A nanobody against an SCP2 sterol-binding domain

The site on this SCP2 sterol-binding domain-containing protein, from an Anaerolineae bacterium, posed a problem of mixed chemistry. Its helices presented oily side chains next to charged ones and an exposed loop, so a binder had to cover hydrophobic surface without stranding polar groups. All structures and outcomes described here were computed, and none was measured.

Target sequence: MAVFATSDDFYAVMQVIFDRLIADPGATKDFQSRKMIVRIKGTDPDVEIWLNGKTNPIQASIGPQPGRADLDLLLAVDLLHRILTDQESLRAAFMDGRLKVSGNVFRAMQLADLFRKIEAIYPDVMREQGYAV

Starting nanobody: EVQLVESGGGLVQPGGSLRLSCAASGFTLSDAVMAWFRQAPGKEREFVAESISEGSTYYGASVVGRFTMSRDDSKNTVYLQMNSLRAEDTAVYYCAALRFLGDFDGRIYWGQGTLVTVSS

Predicted complex (target, then binder):
Amino acid sequence: MAVFATSDDFYAVMQVIFDRLIADPGATKDFQSRKMIVRIKGTDPDVEIWLNGKTNPIQASIGPQPGRADLDLLLAVDLLHRILTDQESLRAAFMDGRLKVSGNVFRAMQLADLFRKIEAIYPDVMREQGYAV
Amino acid sequence: EVQLVESGGGLVQPGGSLRLSCAASGFTLSDAVMAWFRQAPGKEREFVAESISEGSTYYGASVVGRFTMSRDDSKNTVYLQMNSLRAEDTAVYYCAALRFLGDFDGRIYWGQGTLVTVSS
């Protein structure tokens, strides 16, 4: 029923995505320029990813990290999947509370470029990992 | 047309209180993230508070615990209750609205501002 049976399944996909984005010189340039730290917490399964835009190259880390994020996102992992496969509106999920954001939402608008880059490769990476998308 | 009109600014002594209002027209508050920003002379505009919906508020570190943002959807108005005011709170306070057109596609509207002066 859940897209990812375990957190390790989810992390395997996300690690491939971030490795590819970081290896592409232009893919993370906009996010890096924003100097923002983003924490993403997912449920079902429980996952945590930190994106550090204050380093060169940017860093993606799995699991809890010390310090504070500029933005905290909380959502179900299946909801993230539906958003990344264009089955669900990110705006709608935010406005109805299924995506919870803590931090300055005006700055969250600056994540558009990174989100689009992730969305662009997510279906291909999922298929490579054996998922039907 | 979208308009944001702030009011309630003025001169107040340190430790005092002031309540700012921002009347919105041209859109419904439920369609926007509402915020207060401030700008002191010679400084960059600083985030003060935001309200995503009733009960969902977030505050800048310099004002948390002293300021309370609220909204009244029936009057299409947001408020900023400022308590325990300090000299460093002196600034022009701006109301802002972020209206979404789509995912990461939004427009930011600003009011003209209201001056708050905290002085002995």

Numbering runs sequentially along each chain, not by an antibody scheme. At the start, the binder's Ala35, Phe37, Ala96, Leu98 and Ile108 surrounded target Phe106, while its Val33 and Ile52 met target Phe94 and Val105. Its CDR3 loop laid Phe100, Asp103 and Phe104 against the target's helices. Each step mutated the baseline, the best design up to that point.

Upon G106D, the complex was predicted to form far less readily. The binder's Gly106, in CDR3, had only grazed target Met109, and the variant had no reliable pose. The loop may have needed glycine's flexibility or small size. The mutation was dropped.

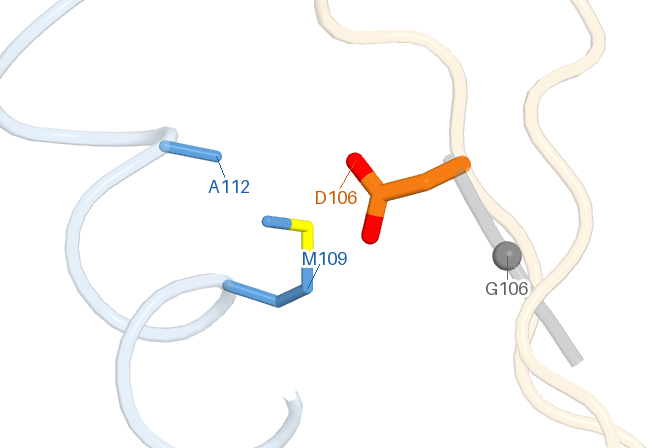
G106D near target Met109 and Ala112, with the old side chain gray, the new one orange and target residues blue. Throughout, dashed lines are the polar contacts of just the one model drawn; the description keeps to bonds found in a majority of the models.

The D103S variant was predicted to bind worse and was set aside. Asp103 had hydrogen-bonded to target Ser89 and the backbone of target Leu90 and Arg91, and had packed against Leu90. No dependable pose emerged with serine, which was probably too short to replace the carboxylate there.

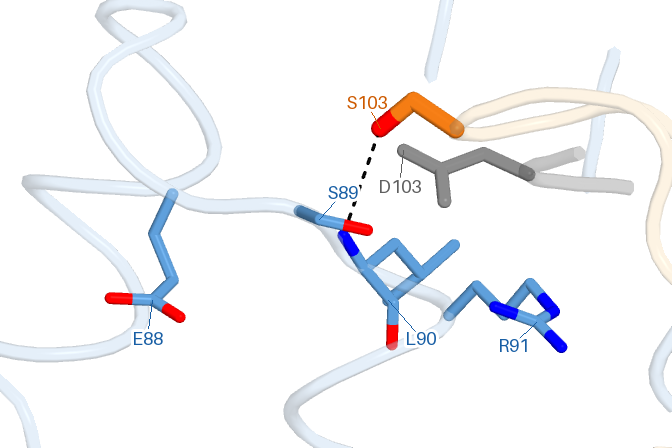
D103S beside target Glu88, Ser89, Leu90 and Arg91.

With A96T, F100L and F104Y installed, the model gave a far inferior binder, which was discarded. In CDR3, Ala96 had touched target Phe106, Phe100 had rested on target Arg91, Phe94, Met95 and Met109, and Phe104 had lain among target Leu90, Met109, Leu111, Ala112 and Phe115. The variant could not be placed with confidence. A tyrosine hydroxyl might suit those oily surroundings poorly, but the three effects could not be separated.

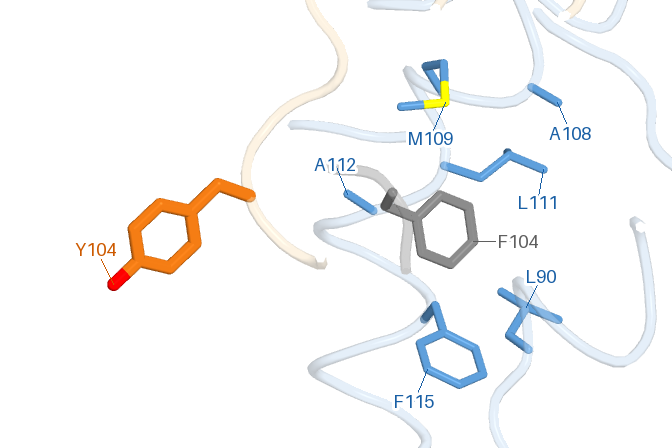
F104Y laid onto the earlier pose, among target Leu90, Met109, Leu111, Ala112 and Phe115.

Upon E50D, the modelled complex formed more readily. Glu50, in CDR2, had packed against target Asn104 and Val105 and hydrogen-bonded to the Val105 backbone. Aspartate gave up the packing but kept the bond, which suggested that a shorter side chain reached this loop with less strain. E50D entered the baseline.

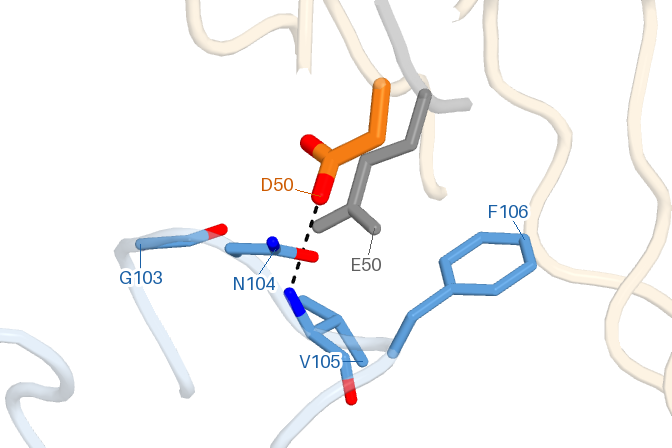
E50D at the target loop, with Gly103, Asn104, Val105 and Phe106.

The variant carrying D50S, A96P and G106R was predicted to bind far worse and was not kept. Ser50 touched target Val105 without aspartate's hydrogen bond, Pro96 still met target Phe106, and Arg106 packed against target Met109. The binder's Ser53 gained a bond to the target Met95 backbone, but its Phe100 lost a backbone bond to target Arg91 and its Ile52 left target Val105. The new contacts apparently did not repay the losses, though no single mutation could be blamed.

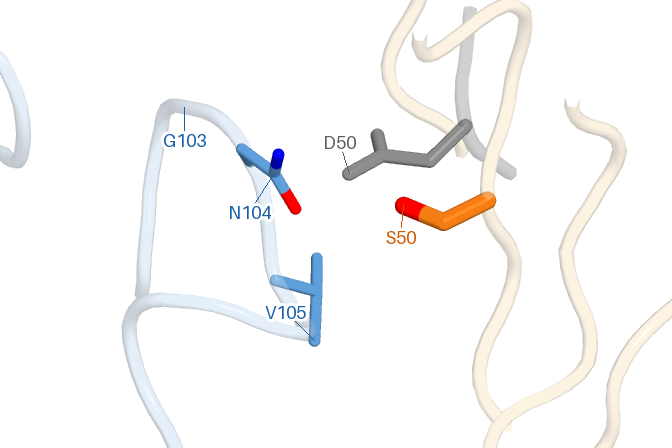
D50S beside target Gly103, Asn104 and Val105.

With L98R installed, the nanobody was a far inferior binder in the prediction, and leucine stayed. Leu98, in CDR3, had nestled against target Val105, Phe106 and Met109. Arginine yielded no trustworthy pose, plausibly because it brought a long, charged side chain into a hydrophobic cluster.

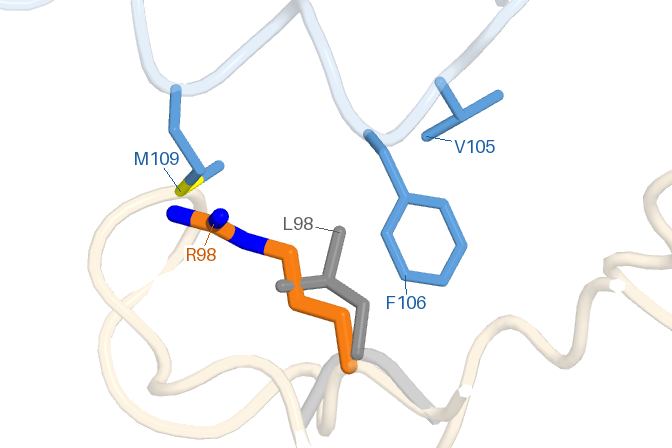
L98R laid onto the earlier pose, with target Val105, Phe106 and Met109.

Upon A96K, the complex was expected to form far less readily. Ala96 had lined the space around target Phe106, and with lysine the model found no convincing arrangement. A larger residue probably crowded the ring. The baseline was unchanged.

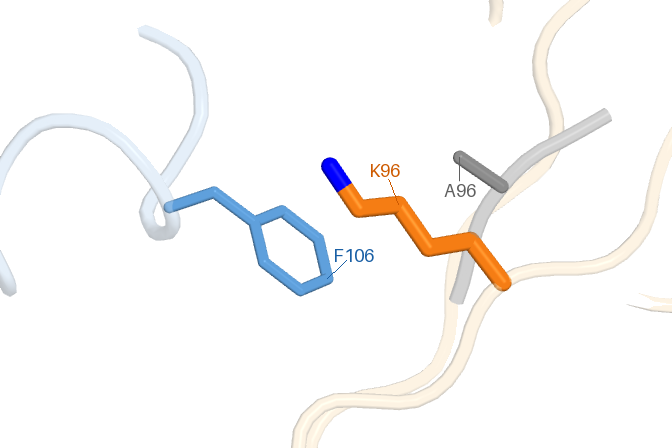
A96K next to target Phe106.

For A97S, predicted binding was far worse, with no reliable pose, and the mutation was dropped. Ala97, at the base of CDR3, had scarcely touched target Phe106, so the contacts did not explain the result.

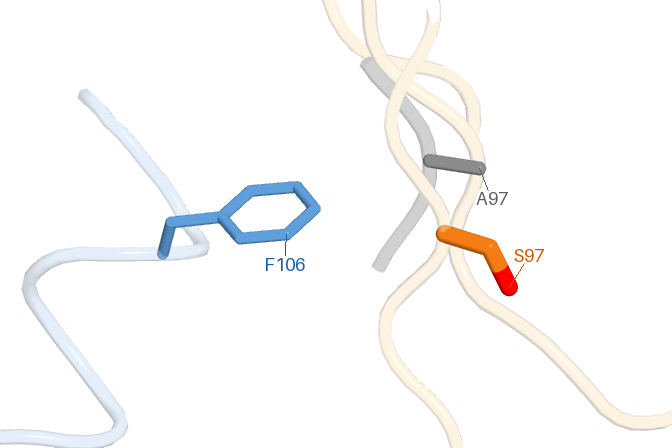
A97S near target Phe106.

With D50L, D103I and F104Y installed, the computed result was a far inferior binder in a different pose. Leu50 met target Asp19 instead of bonding to Val105, Ile103 held no steady contact, and Tyr104 left the helical patch for target Gln15 and Ile62. Removing polar anchors while altering a well-packed ring may have released the original pose. None of these mutations was kept.

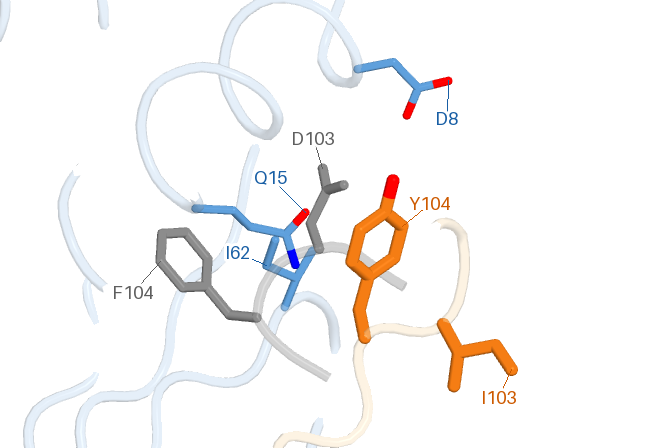
F104Y and D103I with target Asp8, Gln15 and Ile62, the old binder laid onto the new pose.

Upon Y58G, L101I and G106K, the modelled complex formed far less readily, and all were discarded. Tyr58, in CDR2, had hydrogen-bonded to target Arg68 and packed on target Gly103, whereas Leu101 and Gly106 had only brushed target Arg91 and Met109, respectively. No pose was credible. Losing the tyrosine or the loop's glycine could each have contributed.

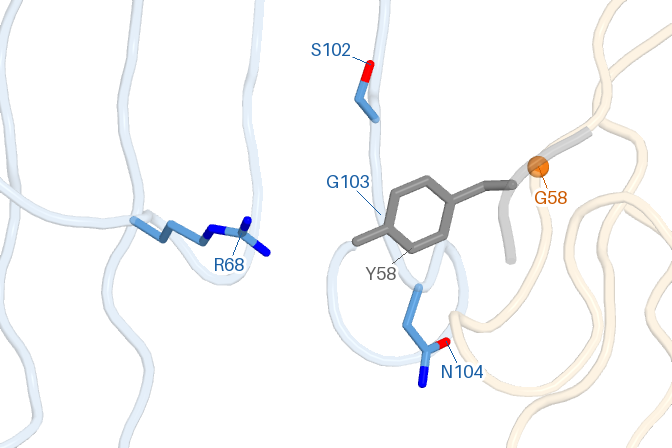
Y58G with target Arg68, Ser102, Gly103 and Asn104.

The A97V variant was predicted to bind far worse, had no dependable pose and was set aside. Ala97's glancing contact with target Phe106 again explained little. Since polar serine and nonpolar valine both fared badly, alanine's small size may have mattered to the nanobody's own structure.

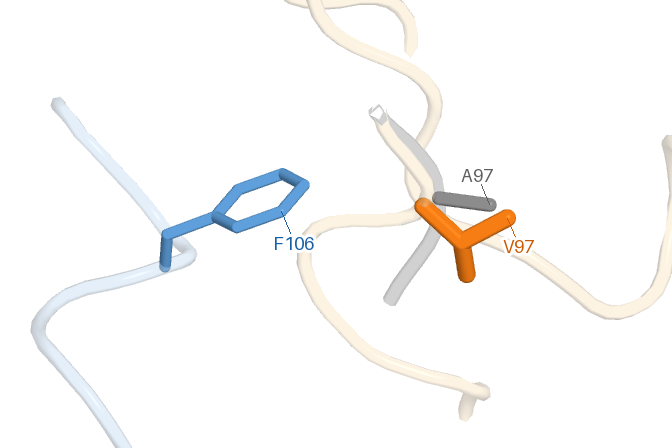
A97V laid onto the earlier pose, near target Phe106.

With I52L, G102F and F104Y installed, the model indicated a far inferior binder that it could not place confidently. Ile52 had packed against target Phe94 and Val105, Gly102 had grazed target Arg91, and Phe104 had filled the patch around target Leu111 and Phe115. Every variant containing Tyr104 had fared badly, but always alongside other mutations. The baseline stood.

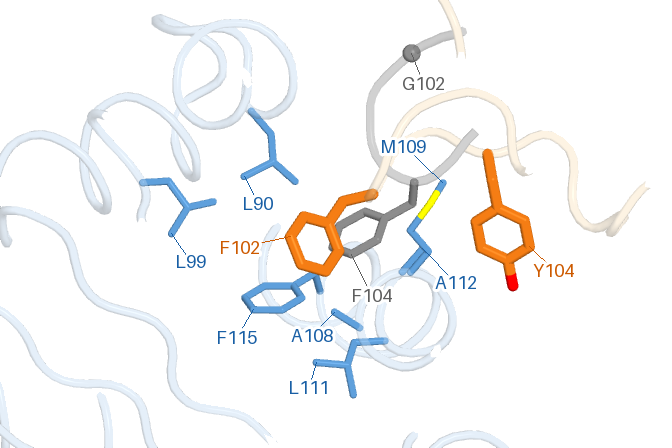
F104Y and G102F with target Leu90, Met109, Leu111, Ala112 and Phe115.

Upon F100W, the complex was predicted to form far less readily, and phenylalanine was retained. Phe100 had packed against target Arg91, Phe94 and Met109, with its backbone bonded to Arg91. Tryptophan gave no reliable pose, perhaps because its double ring did not fit that space.

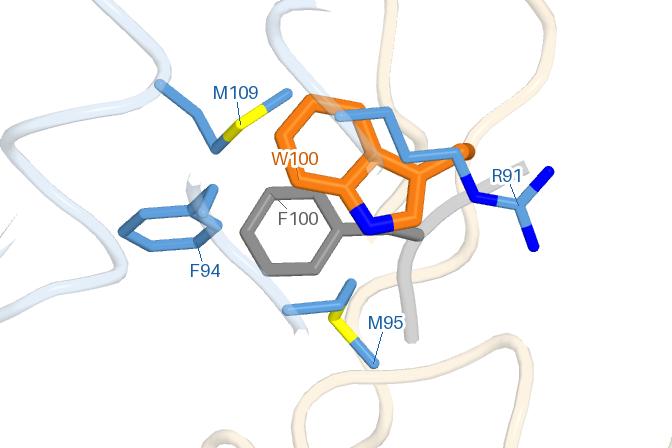
F100W among target Arg91, Phe94, Met95 and Met109.

The combination of L98M, F100M and F104L was expected to bind far worse and was dropped. The original CDR3 residues had covered the target from Leu90 and Phe94 across to Phe106 and Phe115. The replacements were all hydrophobic, yet no convincing pose remained, suggesting that shape mattered as well as oiliness.

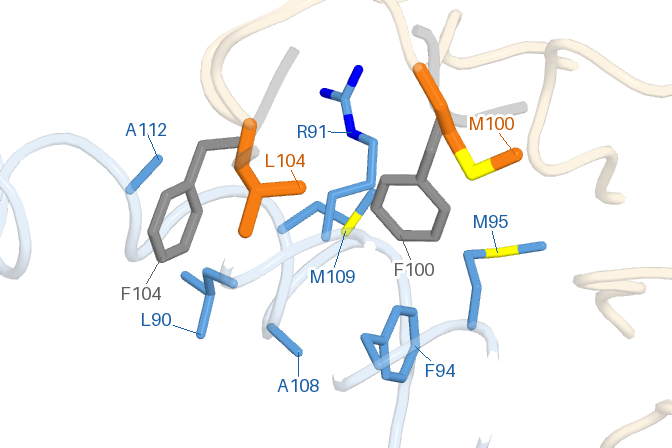
F104L and F100M with target Leu90, Arg91, Phe94, Met95, Met109 and Ala112.

With D31E, L101Y and D103Y installed, the prediction was a far inferior binder with no settled pose, and it was discarded. Asp31, in CDR1, had brushed target Met95, and Leu101 had brushed target Arg91. Asp103 had much more to lose, including its bonds to the target Leu90 and Arg91 backbone, so it was the likeliest cause, though not an isolated one.

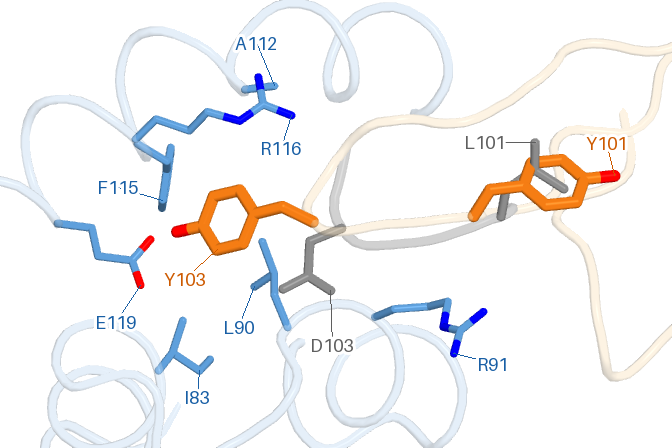
D103Y and L101Y with target Leu90, Arg91, Phe115, Arg116 and Glu119.

Upon D50N, L101N and D105E, the modelled complex formed far more readily. Asn50 hydrogen-bonded to the backbone of both target Gly103 and Val105 and packed on Val105. An amide can donate as well as accept hydrogen bonds, which may have suited this loop. Glu105 formed a salt bridge with target Arg116, where the shorter aspartate had only grazed target Met109. Asn101, like the leucine before it, hardly touched target Arg91. The binder's Asp103 lost its bond to target Ser89, gained packing on target Phe115 and sat near the like charge of target Glu119. Credit could not be divided, and all three mutations joined the baseline.

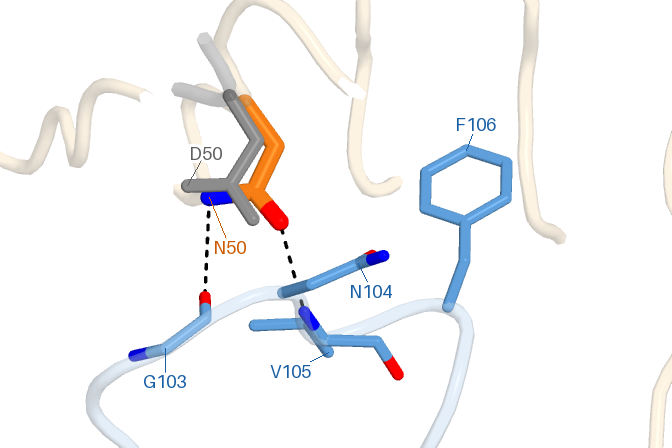
D50N with target Gly103, Asn104, Val105 and Phe106.

The variant with F100L, D103I and R107Y was predicted to bind worse and was not kept. Leu100 retained the contacts with target Arg91 and Phe94 but lost target Val105. Ile103 removed the like-charge pairing and packed on target Ile83, Leu90, Phe115 and Glu119, but gave up the Leu90 backbone bond. Tyr107 grazed target Met109, where arginine had made no steady contact, and the binder's Asp31 gained a salt bridge to target Arg91. These gains seemingly did not offset the smaller residue at 100 and the lost bond.

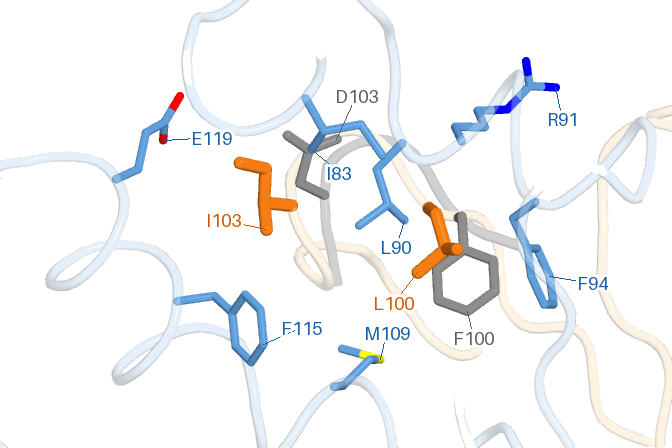
D103I and F100L with target Ile83, Leu90, Arg91, Phe94, Phe115 and Glu119.

With A35W installed, the computed outcome was a far inferior binder, and alanine stayed. Ala35, in CDR1, had packed against target Phe106. Tryptophan gave no credible pose, probably because it occupied the room that the target's ring needed.

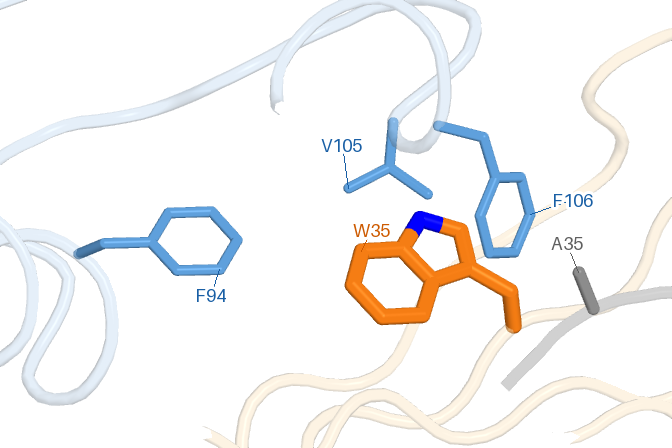
A35W beside target Phe94, Val105 and Phe106.

The best design differed from the start by E50N, L101N and D105E. It was predicted to bind far better, with a confidently modelled interface.

Final nanobody: EVQLVESGGGLVQPGGSLRLSCAASGFTLSDAVMAWFRQAPGKEREFVANSISEGSTYYGASVVGRFTMSRDDSKNTVYLQMNSLRAEDTAVYYCAALRFNGDFEGRIYWGQGTLVTVSS

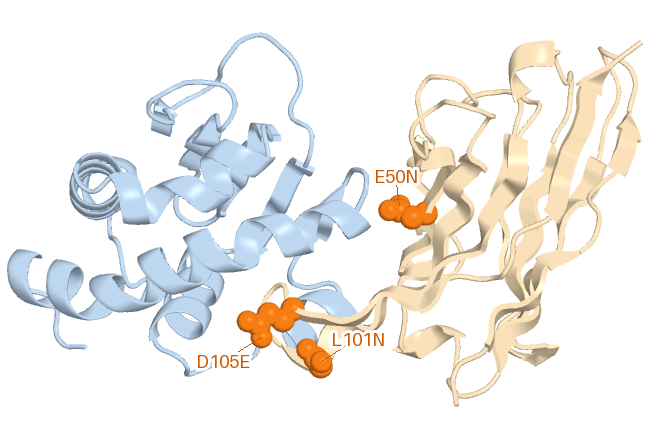
The final complex, with the target pale blue, the binder pale orange and the changed side chains as orange spheres.

Overall, the predictions favored a hydrophobic pocket for target Phe106, with small alanines at binder positions 35 and 96 and Phe37, Leu98 and Ile108 around them. They favored the binder's Val33, Ile52 and Phe100 over target Phe94, and its Phe104 in the patch around target Leu90 and Phe115. The preferred polar anchors were a short hydrogen-bonding residue at 50 for the target's loop backbone, aspartate at 103 for the target Leu90 backbone, and glutamate at 105 for target Arg116, although Asn50 and Glu105 were only tested together with Asn101. They disfavored bulk or charge in the Phe106 pocket, tryptophan at 100, and replacing the binder's Ala97 or Gly106, even though those two scarcely touched the target.